Designing a minibinder against a Bacteroidota protein annotated as a nuclear pore complex subunit

How does a small protein grip a surface that is both oily and charged? This site is mostly helical, and its phenylalanine, isoleucine and leucine side chains lie among arginine, lysine and glutamate. A binder must cover the nonpolar groups while leaving the charged ones either a partner or access to water.

Our target, annotated as a nuclear pore complex subunit from Bacteroidota and possibly a single domain of it, is: MAEVIKIIGTEEVPTILLDAEDGIFEIVGRSFPENVERLYMPILEWLKEYITQPNPYTEFKFQLEYFNSSSARKIIEILFLLEKLDGTENEVKVIWCYGKDDEMIMAKGKEFMNLVKIPFELRAVD

The starting minibinder, 66 residues long, is: SEEAGIEERIIREMVAILRRDFGKMPFQELMAALREVAGDHPNYNEITSRAVKRYLEIEAEEAAAQ

Every structure here is generated by a model, and every effect on binding is predicted from those structures rather than measured. All mutations are in the binder, and residues numbered above 66 belong to the target.

In binder helix 3, K53 and L56 rest on target F80, with K53 also pairing with E83 and L56 touching E77. After K53D/L56F, does the binder hold on more or less avidly? Far less, the prediction says. F56 adds contact with I76, but D53 loses the salt bridge. An acid near E83 is a plausible cause, though the bulkier ring may share the blame.

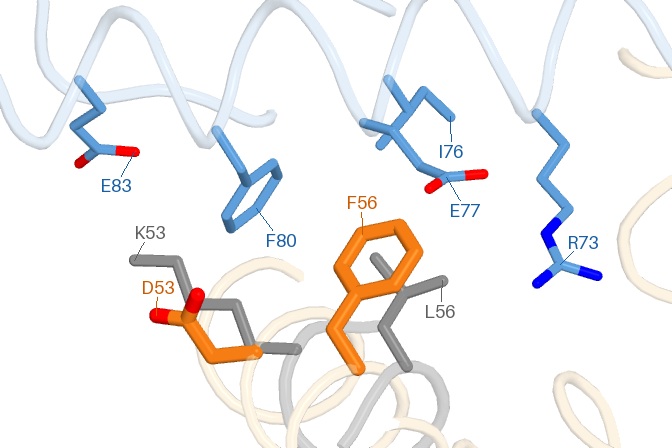
K53D/L56F near target R73, I76, E77, F80 and E83, with old side chains gray, new ones orange and target residues blue. Throughout, dashed lines are the polar contacts of just the one model drawn; the text follows the consensus of the predictions, so the two can differ.

Binder loop residue K24 grazes target S69, and M31 in helix 2 lies against E111. If K24L/M31V were the only difference from the running best, would binding stay the same? No, it is predicted to fall sharply. V31 still reaches E111, but binder G23 loses its backbone hydrogen bonds to S69 and S70, while M25 gains one to S69. The altered loop bonding may be a poor exchange.

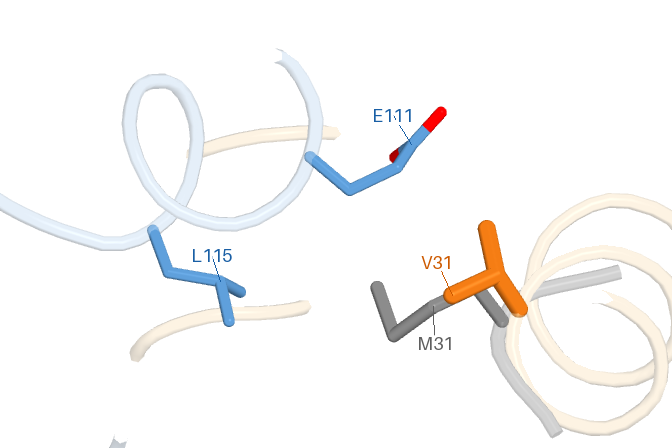
M31V beside target E111 and L115.

What consequence does K24E/N45M have, changing that same lysine and a helix 3 asparagine that touches target N114? Predicted binding becomes weaker. M45 keeps the N114 contact, but the bond to S69 again passes from G23 to M25, suggesting a sensitive loop.

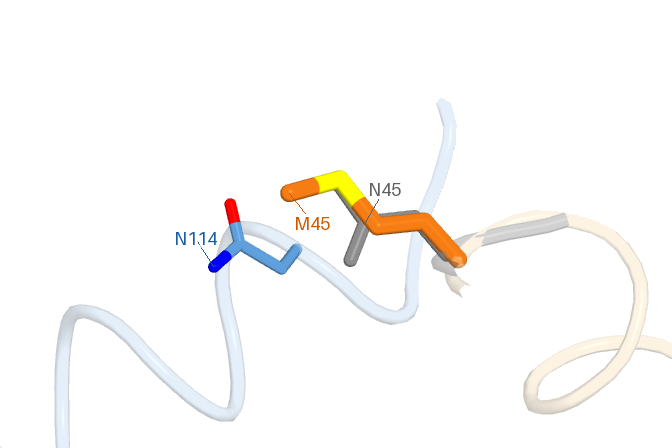
N45M beside target N114.

In helix 3, E46 brushes target K117, while K53 meets F80 and E83. What does E46N/K53F do to the strength of the complex? It weakens it greatly in the model, which finds no reliable placement for the binder. Phenylalanine cannot pair with E83, but there are no dependable contacts to confirm that explanation.

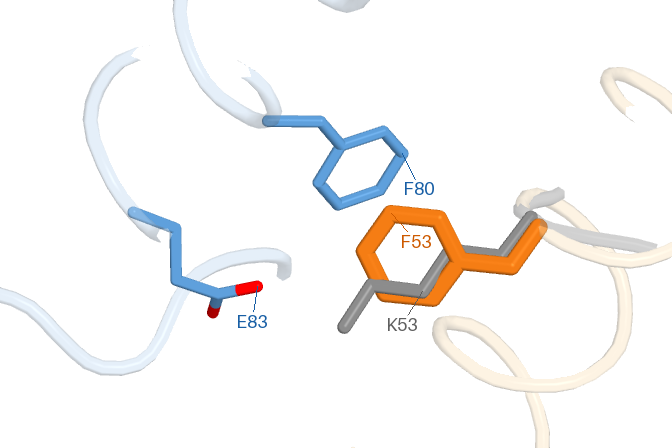
K53F laid onto the earlier design's pose, near target F80 and E83.

Binder S49, also in helix 3, hydrogen bonds to the backbone of target L115, and L56 covers E77 and F80. Would dropping S49D/L56I from the panel mean missing a better binder? No, predicted binding declines steeply, and the pose becomes uncertain. Aspartate cannot donate a hydrogen bond as serine can, and isoleucine branches differently from leucine; either might matter.

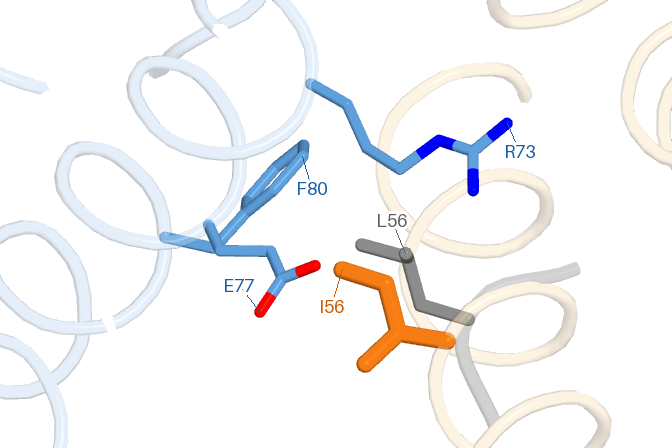
L56I near target R73, E77 and F80.

Y55 in helix 3 leans on target R73 and hydrogen bonds to it, while loop residue M25 skims S69. Does M25K/Y55K leave binding unchanged? No, computed binding goes far down. K25 still only skims S69, but K55 puts a positive charge close to R73, and the two probably repel.

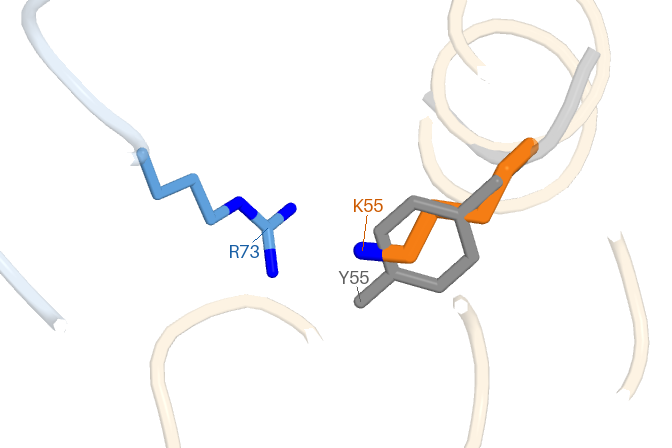
Y55K beside target R73.

Besides meeting binder Y55, target R73 forms a salt bridge with E59, a turn further along helix 3. After Y55F/E59N, is binding more or less avid? More avid, by prediction, and this becomes the running best. F55 stays against R73, N59 hardly reaches it, and the backbone of binder loop residue F22 gains a hydrogen bond to it. Perhaps the arginine, released by two side chains, settles more favorably against the loop.

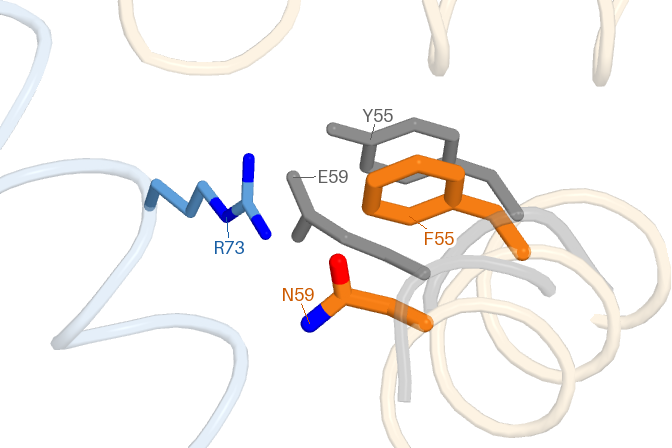
Y55F/E59N around target R73.

Now take those same residues, F55 lying against R73 and N59 at its fringe. If F55H/N59E were the only difference, would binding remain the same? No, it is expected to increase, and both mutations carry forward. E59 restores the salt bridge, H55 scarcely touches R73, the F22 bond disappears, and the K24 backbone bonds to S69. This running best differs from the start only by Y55H, so histidine appears preferable to tyrosine, although its slight contact does not explain why.

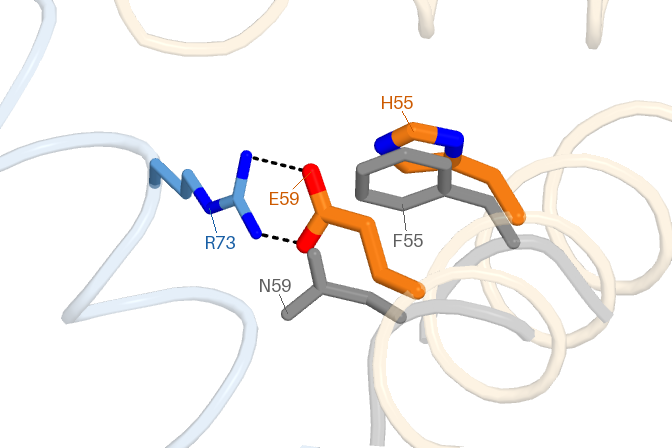
F55H/N59E around target R73.

With K24 now bonded through its backbone to target S69 and E59 paired with R73, what follows from K24N/E59Q? Modelled binding becomes much weaker. Neither new residue keeps a stable contact, G23 loses its bonds to S69 and S70, and binder F27 leaves K108. Both the loosened loop and the missing charge pair may contribute.

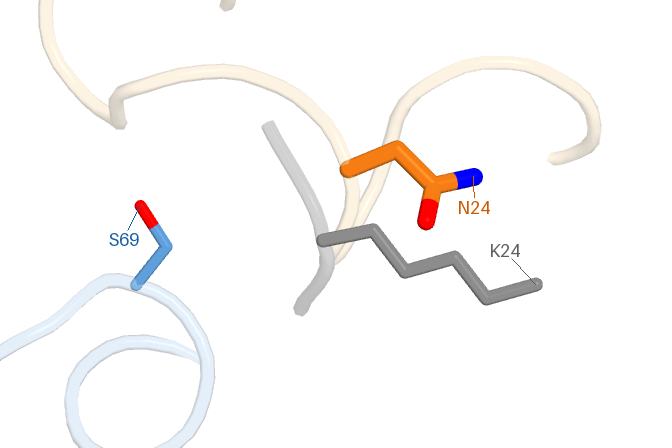
K24N near target S69.

In helix 2, F27 nestles among target A72, K108, E111 and F112, and R35 pairs with E111. What does F27K/R35P do to the complex? It is predicted to weaken it severely, and no convincing pose emerges. Lysine brings charge to an aromatic ring's position and proline tends to break helices, so either could be responsible.

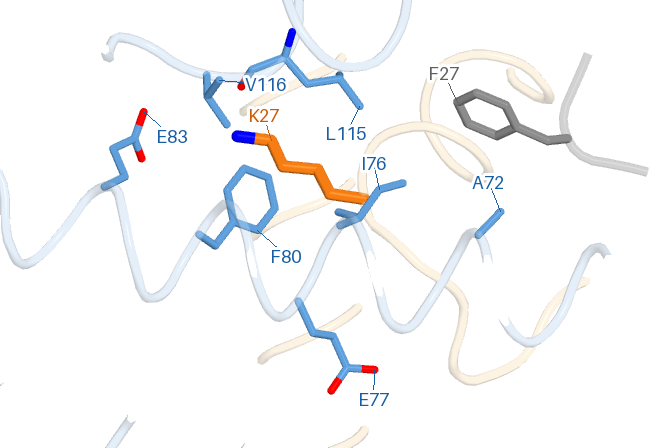
F27K laid onto the earlier design's pose, with target residues including A72, I76, F80 and L115.

Back in helix 3, N45 touches target N114 and S49 bonds to the L115 backbone. Would dropping N45H/S49N mean missing a better binder? Yes, it binds better in the model and becomes the running best. H45 keeps the N114 contact. N49 retains the L115 bond, adds one to E83 and lies against F80, while the F22 bond to R73 returns. The amide's longer reach is an attractive explanation, but the trial does not separate the two mutations.

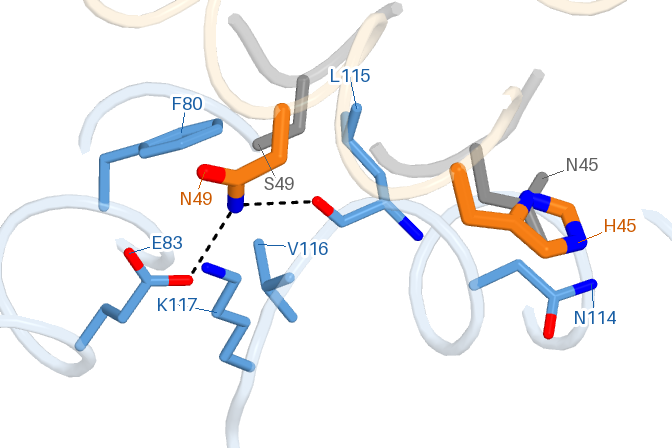
N45H/S49N among target F80, E83, N114, L115, V116 and K117.

F27 now touches target I76 as well as its earlier neighbors, and R35 still pairs with E111. Does F27W/R35F leave binding unchanged? No, predicted binding drops a long way. W27 meets I76, F112 and L115 and hydrogen bonds to E111, but gives up A72 and K108. F35 finds no lasting partner, and binder M31 leaves E111. The larger ring may displace helix 2 just as it loses its salt bridge.

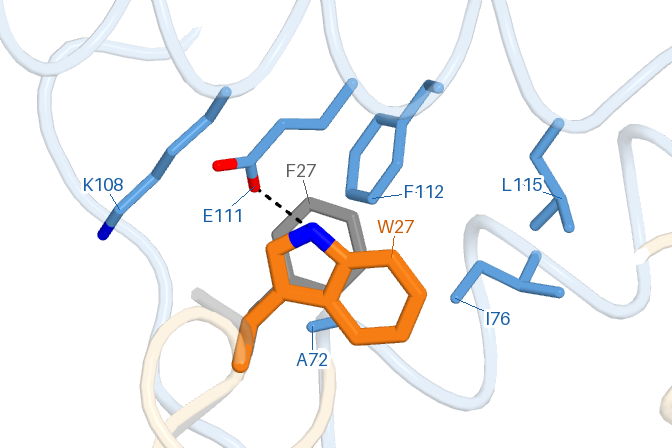
F27W among target A72, I76, K108, E111, F112 and L115.

T48 in helix 3 sits against target L115, and M25 lightly touches S69. After M25H/T48Y, does the binder bind more or less avidly? Much less, the model suggests, with no trustworthy pose. Tyrosine may be too large for the space beside L115, though the loop mutation cannot be excluded.

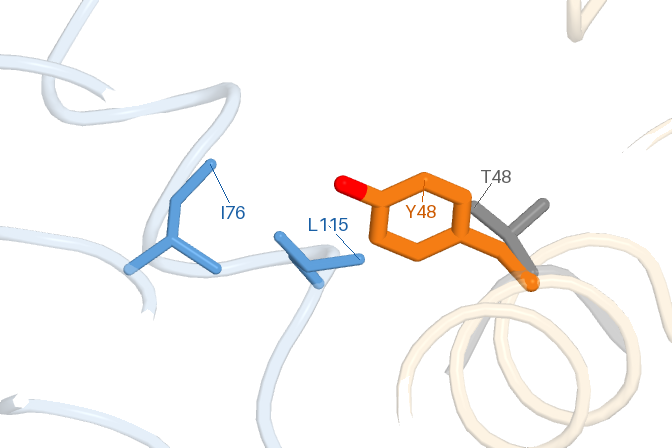
T48Y laid onto the earlier design's pose, near target I76 and L115.

Binder M31 rests on target E111, while N49 links F80, E83 and L115. If M31K/N49T were the only difference, would binding hold steady? No, it is predicted to decrease greatly, and the binder's position is left unresolved. Threonine may be too short to replace the amide, and lysine may pack less well than methionine.

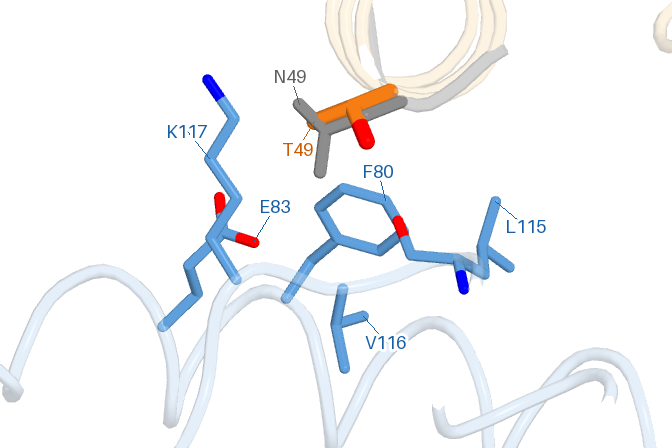
N49T laid onto the earlier design's pose, near target F80, E83 and L115.

What consequence does M25H/N49Y have, replacing the methionine near target S69 and that same linking asparagine? Computed binding becomes weaker. H25 remains peripheral. Y49 lies against F80, E83 and K117 and bonds to E83, but loses the L115 backbone bond. Binder F27 and Q28 also leave K108, and M31 leaves E111, as though the ring levers helix 2 away.

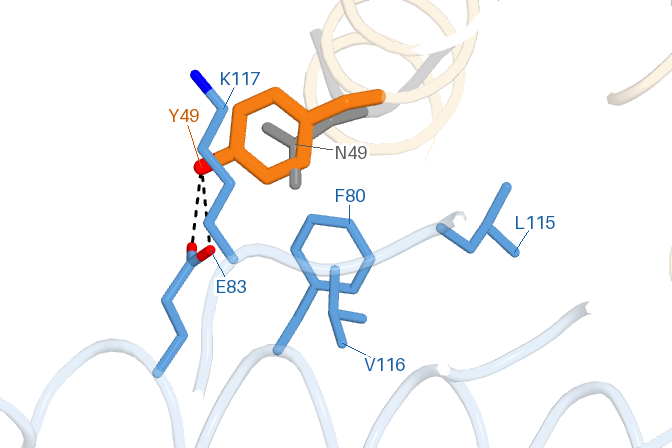
N49Y among target F80, E83, L115, V116 and K117.

H45 touches target N114, and N49 meets F80, E83 and L115. What does H45N/N49R do to the strength of the complex? It weakens it, by prediction. N45 still touches N114. R49 keeps the L115 bond and forms a salt bridge with E83, but leaves F80 and approaches the positive K117, while the F22 bond to R73 is lost. Repulsion may offset the new pair, and losing the histidine may also cost something.

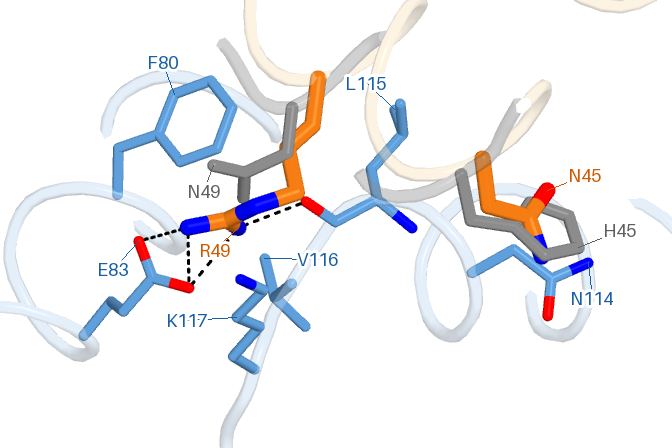
H45N/N49R among target F80, E83, N114, L115 and K117.

The K24 backbone bonds to target S69, and E59 pairs with R73. Would dropping K24I/E59Q mean missing a better binder? No, expected binding declines markedly. Q59 manages a hydrogen bond to R73, but I24 makes no steady contact and G23 loses its bond to S69. That bond disappears in every variant replacing K24, which suggests the lysine helps the loop keep its shape.

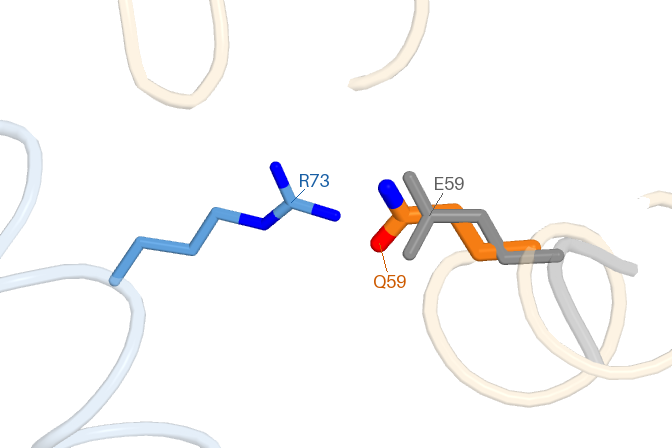
E59Q beside target R73.

The best design overall carries N45H/S49N/Y55H and is predicted to bind far better than the start, with a confidently modelled interface. Its sequence is: SEEAGIEERIIREMVAILRRDFGKMPFQELMAALREVAGDHPNYHEITNRAVKRHLEIEAEEAAAQ

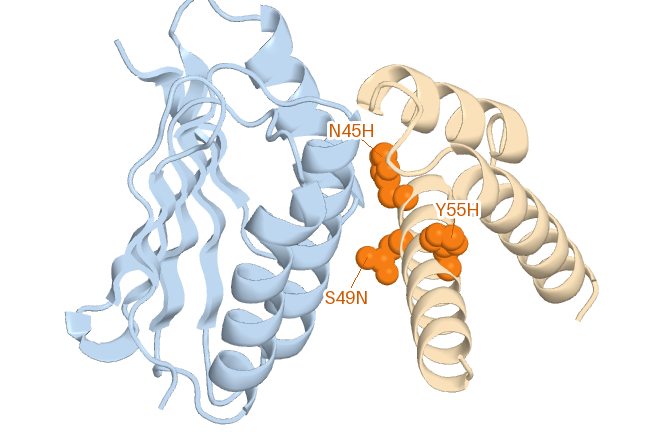
The final complex, with the target pale blue, the binder pale orange and the side chains of N45H/S49N/Y55H as orange spheres.

So what does this target want? The predictions favor a nonpolar center: binder F22 against R73 and I76, F27 among A72, I76 and F112, V52 and L56 on F80, and a compact T48 beside L115. They favor a loop that keeps K24 and offers backbone bonds to S69 and S70, and a modest amide at binder position 49, alongside H45, to link E83 with the L115 backbone.

Around that center, the best model pairs opposite charges: binder R35 with E111, E46 with K117, K53 with E83 and E59 with R73. That last pair accompanies the preferred histidine at 55, though a design with F55 improves on the start without it. The predictions argue against like charges near R73, E83 or K117, larger rings at binder positions 27, 48 and 49, and proline in helix 2. Because every trial changes two residues, most of these individual preferences remain inferences.